Client: How does a binder grip a site where greasy side chains lie among charged ones, beside an exposed loop? My target is a MarR family protein from Paenibacillus sp. yr247.

Target: MKYGIDGIGTSHGDIIYALFKKPRLTMADISKGINKDKSTVTALVDKLVRLGYVTKERDKEDTRVVYVALTHKGSELKPIFESISKEMLDVFYLKNL

Starting minibinder: MSAEERRRAARRLLRVIFEFAEFFGGDDDDEDEEALRYLRRFPLSELERILAKNFSRLRREFREYMKKQGSGILSPPTHSKILKTVFRVVRREQ

The predicted pose of the binder on its target:
């Protein structure tokens, strides 16, 4: 793996991307945002936790609420995502001299 | 676009698709993972040939999609749209 990332699917990337925009989201927020059911989101988030990209924290007032946030490792993916995004836009919009 | 420019653009597109996919490999339960698995069955040179042949269509579809989104920043959903479009093009050339 060029970027040292293994076993992450595109839905994991959707979660990480959402967290670039809003650095703390509930599991419900993620489920709605990526249009996946709760059990699927739980599995995705748990893998991201195991790999060190996000943390989970249960709300003290409402134990049904679980917050997900990027770790430092997770936040370091942002310039990589942006670089890849720029390259794809260049392919389709800019003249390649 | 010249044939050489299309070939170069196709190589760049394939690099982007598979480099972005390196973040997202190994999950069999995702439509995007199925598309990537299918594309990986082909030699890169064959994918390059097919994409170069169809580059005008790919560019037109991407640009139309981006107009609907109103954003210049590529997101995972936009990558997913391009991946699925590439999947359909390659599958049709079968």
């Amino acid at each position: 793996m060029k970027y040292g990332i293994d076993g992450i699917g595109t839905s994991h990337g959707d979660i990480i991307y959402a967290l670039f925009k809003k650095p703390r989201l509930t599991m419900a927020d993620i489920s709605k945002g990526i249009n996946k059911d709760k059990s699927t989101v739980t599995a995705l988030v748990d893998k991201l936790v195991r790999l060190g990209y996000v943390t989970k924290e249960r709300d003290k007032e409402d134990t049904r609420v679980v917050y997900v946030a990027l770790t430092h490792k997770g936040s370091e993916l942002k310039p990589i995502f942006e670089s890849i995004s720029k390259e794809m836009l260049d392919v389709f919009y800019l003249k390649n001299l | 676009m010249s044939a050489e420019e299309r070939r170069r653009a196709a190589r760049r597109l394939l690099r982007v698709i598979f480099e972005f996919a390196e973040f997202f490999g190994g999950d069999d339960d995702d439509e995007d993972e199925e598309a990537l698995r299918y594309l990986r069955r082909f030699p890169l040179s064959e994918l390059e040939r097919i994409l170069a042949k169809n580059f005008s269509r790919l560019r037109r579809e991407f640009r139309e999609y981006m107009k609907k989104q109103g954003s210049g920043i590529l997101s995972p959903p936009t990558h997913s749209k391009i991946l699925k479009t590439v999947f359909r093009v390659v599958r049709r050339e079968q």

Consultant: It has to cover the nonpolar surface while leaving partners for the polar groups it buries. All structures and outcomes here come from a prediction model, so real binding may differ.

Client: Take E5S+E22L+D30L+E33A. Binder E22 hydrogen-bonds to target K2's backbone, D30 bonds to target T10, E5 grazes the target and E33 is free.

Consultant: The step is predicted to be tolerated, with no gain. Both bonds go, but the pose shifts and binder G26 pairs with target I8's backbone, perhaps compensating. We keep the starting design.

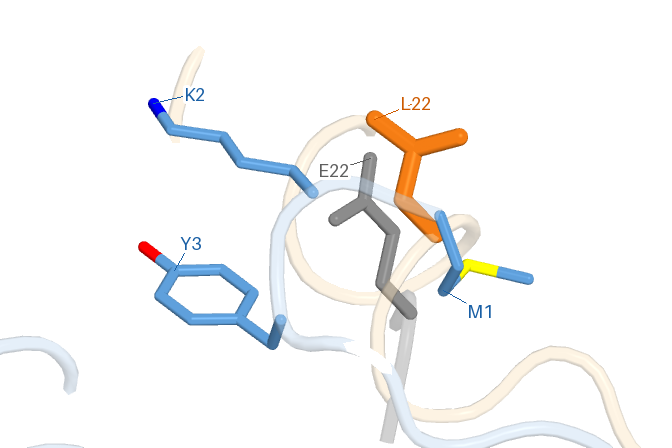
E22L is shown by target M1, K2 and Y3, with the old side chain gray, the new one orange and target residues blue. These views use one predicted model apiece and draw its polar contacts as dashes; some don't hold up in repeat predictions, and the text doesn't count them.

Client: What about E22K+E33A+L58M+S75I? Besides those glutamates, this changes binder L58, which brushes target F92, and S75, against target Y17.

Consultant: No change is expected, so it is set aside. The pose is too uncertain for contacts to explain anything.

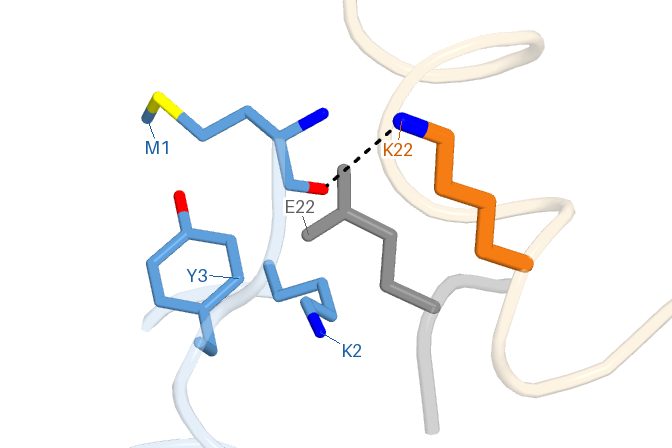
E22K is shown near target M1, K2 and Y3.

Client: And E5K+G72I? Binder E5 just reaches target N96, and loop residue G72 skims target L89.

Consultant: The prediction is neutral. Binder I72 rests against target L89 and K5 finds no partner. That extra nonpolar contact apparently adds little, and neither mutation stays.

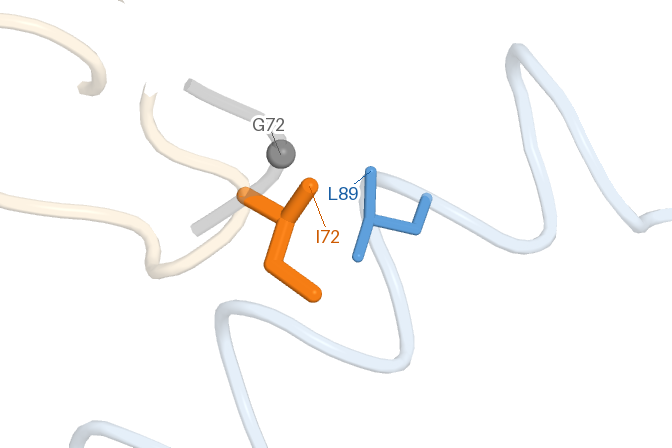
G72I is shown beside target L89.

Client: Next is V16M+L74S. Binder V16 meets target E87 and M88, while L74 covers target S85 and M88.

Consultant: This is expected to hurt, and the pose is unreliable. Methionine may crowd the helix face, or serine may leave target M88 uncovered. The pair is dropped.

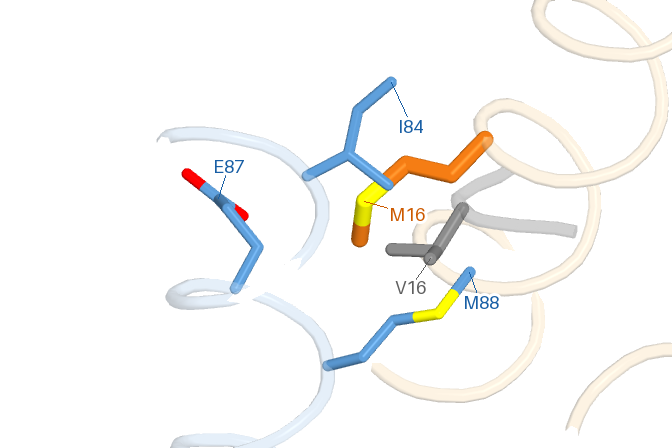
V16M is shown with target I84, E87 and M88.

Client: How about P76L+H79V? Binder P76 lies against target D14 and Y17, and H79 grazes target M88.

Consultant: It is predicted to be tolerated, no more. Binder L76 reaches target T10, G13 and F81 instead, while V79 loses touch. This looks like an even trade, so the starting design stands.

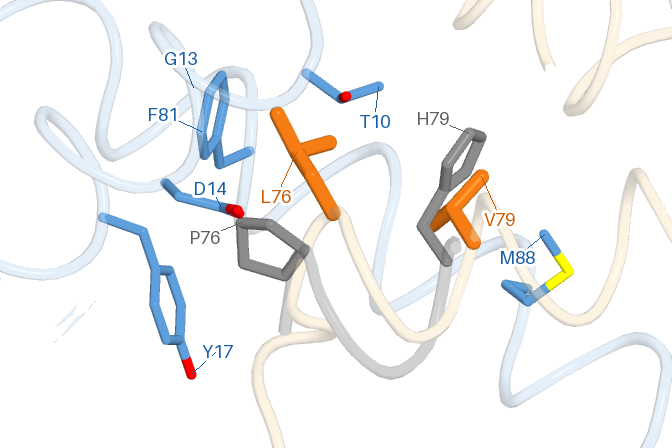
P76L and H79V are shown among target G13, D14, Y17, F81 and M88.

Client: Then L13D+F23M+E33N+P76N? Binder L13 touches target F92, and F23 nestles among target Y3, I5, L77, I80 and F81. E33 and P76 are as before.

Consultant: A predicted loss, with no trustworthy pose. Putting a charge against target F92 could be costly, though any of these mutations might contribute. None is kept.

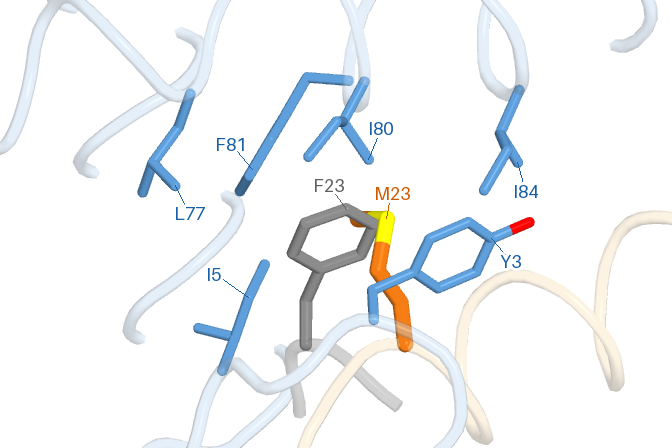
F23M is shown among target Y3, I5, I80 and F81.

Client: Consider V16T+P77S. Binder V16 sits on target E87 and M88, and P77, in the fourth helix, just brushes target D14.

Consultant: This is predicted to strengthen binding greatly, and becomes the best design so far. Binder T16 keeps valine's contacts, while S77 hydrogen-bonds to target D14 through both backbone and side chain. Proline has neither a backbone NH nor a hydroxyl to offer, so those bonds are a plausible cause, although threonine's share is unknown.

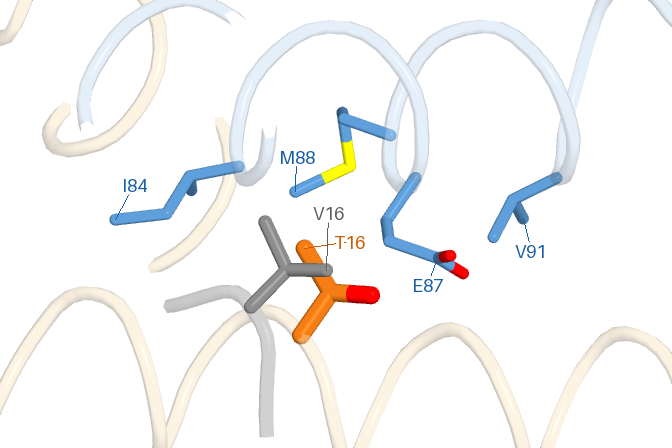
V16T is shown with target I84, E87, M88 and V91.

Client: From there, what of D27S+R59H+R63S+S77K? Binder D27 forms a salt bridge with target K47, R59 and R63 lie on target F92 and Y93, and S77 holds target D14.

Consultant: The predicted loss is large, and the step is discarded. Binder H59 preserves arginine's contacts, but the salt bridge and the contact with target Y93 go. Binder K77 merely leans on target D14, suggesting that opposite charge cannot replace well-placed hydrogen bonds.

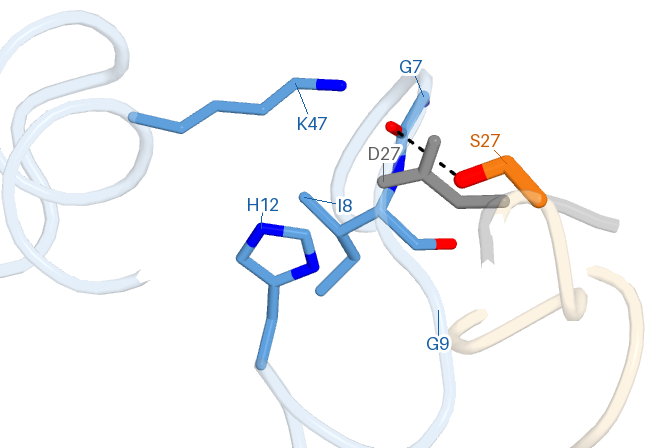
D27S is shown near target G7, I8, G9 and K47.

Client: And F23I+E33L? Binder F23 now touches target G4, I5, I80 and I84, while E33 remains free.

Consultant: These are expected to help, and both carry forward. Binder I23 fits among target Y3, I5, I80 and I84, and binder E19 gains a hydrogen bond to that tyrosine. A smaller side chain may let the target's loop settle closer. Binder L33 makes no lasting contact, but could act indirectly.

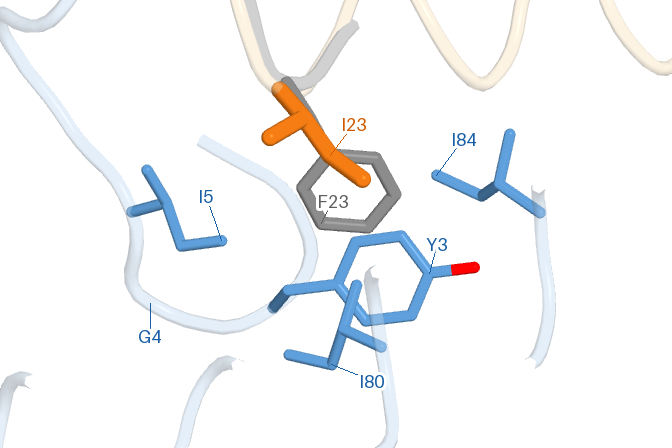
F23I is shown among target Y3, I5, I80 and I84.

Client: What does A9L+E34R do? Binder A9 lightly touches target V91, and E34 has no target partner.

Consultant: It is predicted to weaken binding, so we leave it. Binder L9 does reach target V91, but binder L13 loses that contact and R12 loses its salt bridge to target D90. The added bulk may displace its neighbours. Binder R34 stays unengaged.

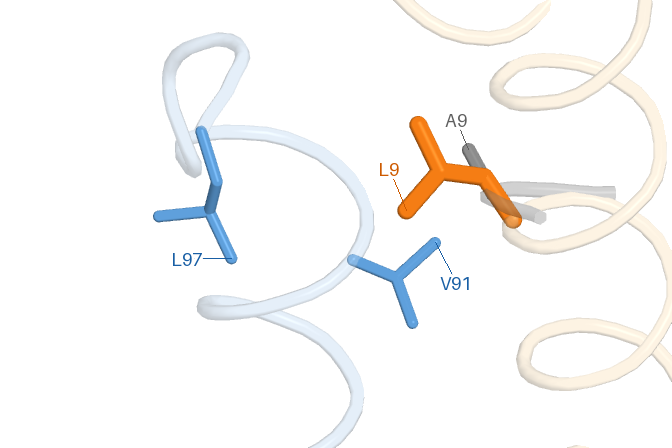
A9L is shown near target V91 and L97.

Client: Now R12I+T16Y+D32H+L74Y. Binder R12 pairs with target E87 and D90, T16 meets target E87 and M88, D32 bonds to target T10, and L74 covers target S85 and M88.

Consultant: That is predicted to be very damaging, and is not retained. Isoleucine forfeits the salt bridges, and histidine the hydrogen bond. Both tyrosines touch target M88, but their rings probably fail to repay those polar losses and may crowd the interface.

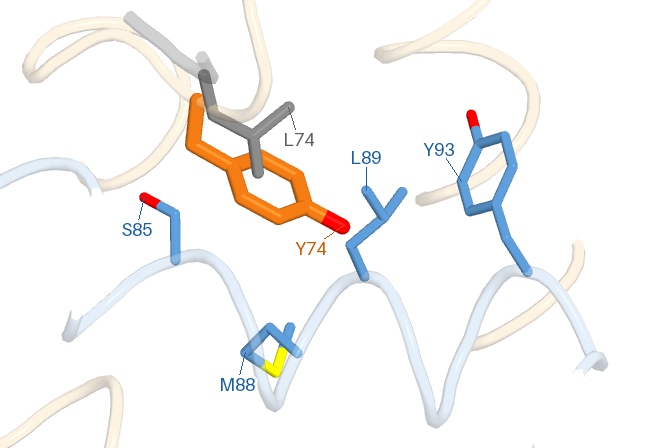
L74Y is shown with target S85, M88, L89 and Y93.

Client: What about E19D+F24L+G25V+L74P? Binder E19 touches target Y3 and I84, and F24 spans target I8, G9, T10, G13 and F81. G25 skims target I8, and L74 is as before.

Consultant: A predicted gain, giving a new best design so far. Binder L24 retains target I8, G13 and F81 and adds backbone bonds to target T10, while V25 pairs with target G4's backbone. Binder P74 keeps a backbone bond to target S85 and extends to L89; binder D19 keeps only target I84. Closer backbone pairing with the target's loop may be the benefit, though no mutation can be credited alone.

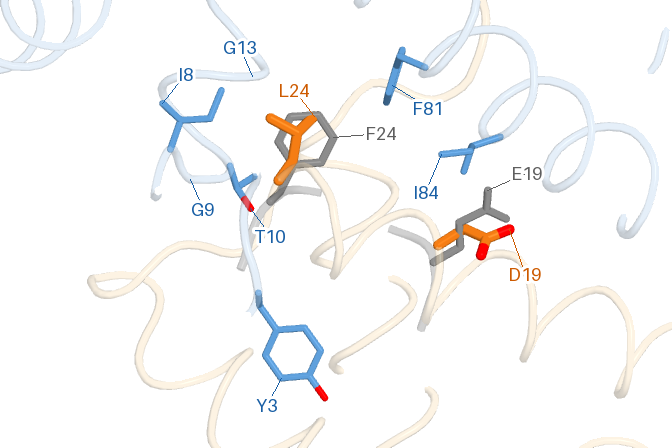
F24L and E19D are shown with target Y3, I8, T10, F81 and I84.

Client: Then S71L+P76G? Binder S71 grazes target Y17 and K21, and P76 is tucked among target G13, D14, Y17 and F81.

Consultant: This is expected to hurt badly, so both are dropped. Binder L71 finds no partner, and G76 offers only a backbone bond to target D14. Glycine probably leaves a hollow and loosens the helix start. Leucine's earlier tolerance there also fits a need for nonpolar bulk.

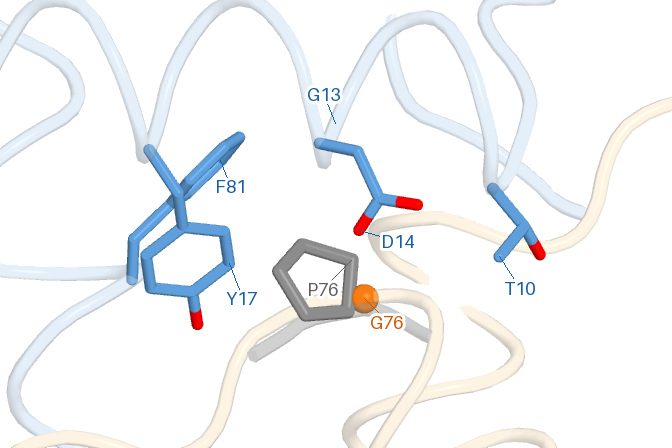
P76G is shown among target G13, D14, Y17 and F81.

Client: How does L24I+R59E+I73V+H79L fare? Binder L24 holds the target's loop, R59 lies on target F92, and I73 meets target Y17, E82, S85 and K86. H79 now bonds to target S85 amid F81, I84 and M88.

Consultant: The set is predicted to be damaging, and goes no further. Binder I24 loses the loop, V73 loses its backbone bond to target Y17, and L79 retains only target M88. A new salt bridge from binder E59 to target K95 seems insufficient compensation.

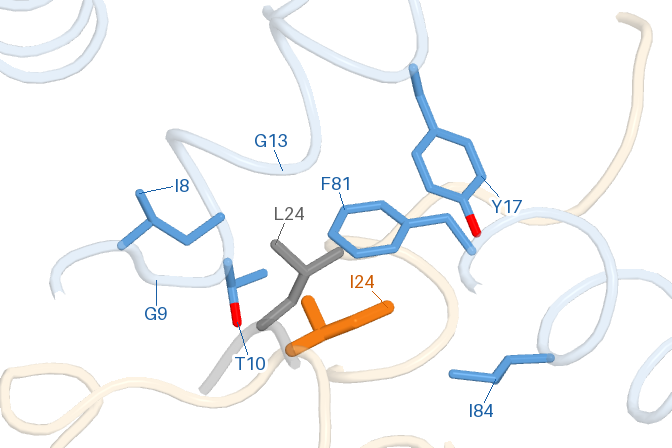
L24I is shown near target I8, T10, F81 and I84.

Client: And L36E+I73R? Binder L36 rests on target Y3, and I73 has the contacts just described.

Consultant: They are predicted to weaken binding and are left out. Binder E36 lets go of target Y3, as does binder A21. Binder R73 keeps the bond to target Y17 but loses target E82, despite the opposite charge. Uncovering Y3 is one likely cost.

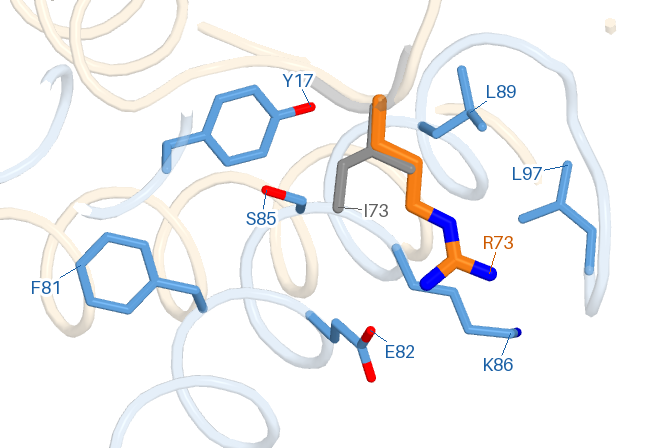
I73R is shown with target Y17, E82, S85 and K86.

Client: What of A9L+V25I+D29E+G72P? Binder V25 and D29 bond to the backbones of target G4 and T10, while A9 and G72 brush target V91 and Y17.

Consultant: The result is a predicted loss. Binder L9 reaches target V91 and L94, E29 bonds to target S11, and P72 skims target L89. However, binder I25 and A21 both lose their backbone pairing with target G4, which may outweigh the additions.

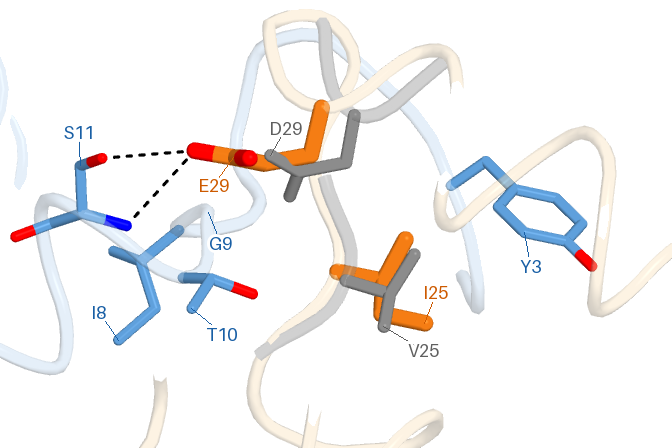
V25I and D29E are shown with target Y3, I8, T10 and S11.

Client: Which design comes out best overall?

Consultant: The one carrying V16T+E19D+F23I+F24L+G25V+E33L+L74P+P77S. Its predicted binding is far better than the start's, and its interface is modelled with confidence.

Final design: MSAEERRRAARRLLRTIFDFAEILVGDDDDEDLEALRYLRRFPLSELERILAKNFSRLRREFREYMKKQGSGIPSPSTHSKILKTVFRVVRREQ

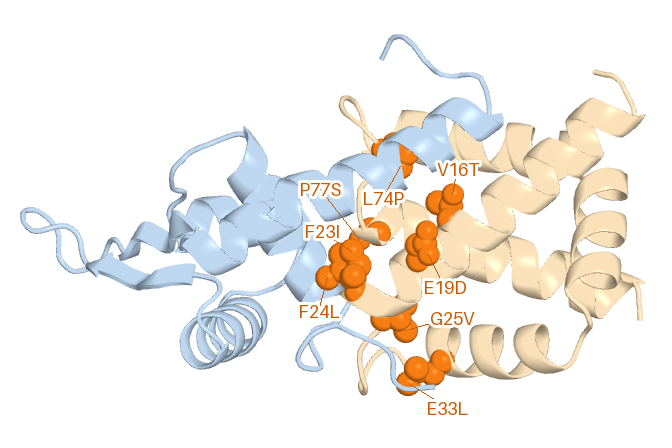
The whole final complex is shown with the target pale blue, the binder pale orange and the changed side chains as orange spheres.

Client: So what does this target want?

Consultant: The predictions favor nonpolar cover for target F81, I84, M88, L89 and F92, supplied by binder L13, F20, F55, F62, P74 and I82, with a compact threonine at 16. At the target's loop, they favor medium aliphatic residues at binder 23 to 25, backbone pairing with target G4, I5 and T10, and binder L36 against target Y3. Binder P76 and I73 fill the space around target Y17. The favored polar anchors are binder S77 to target D14, R12 to target E87, and H79 to target S85.

They disfavor extra bulk at binder 9 and 16, glycine at 76, lysine at 77, and charges replacing the nonpolar residues at 13, 36 and 73. Every step combines mutations, so these preferences for single positions remain inferences.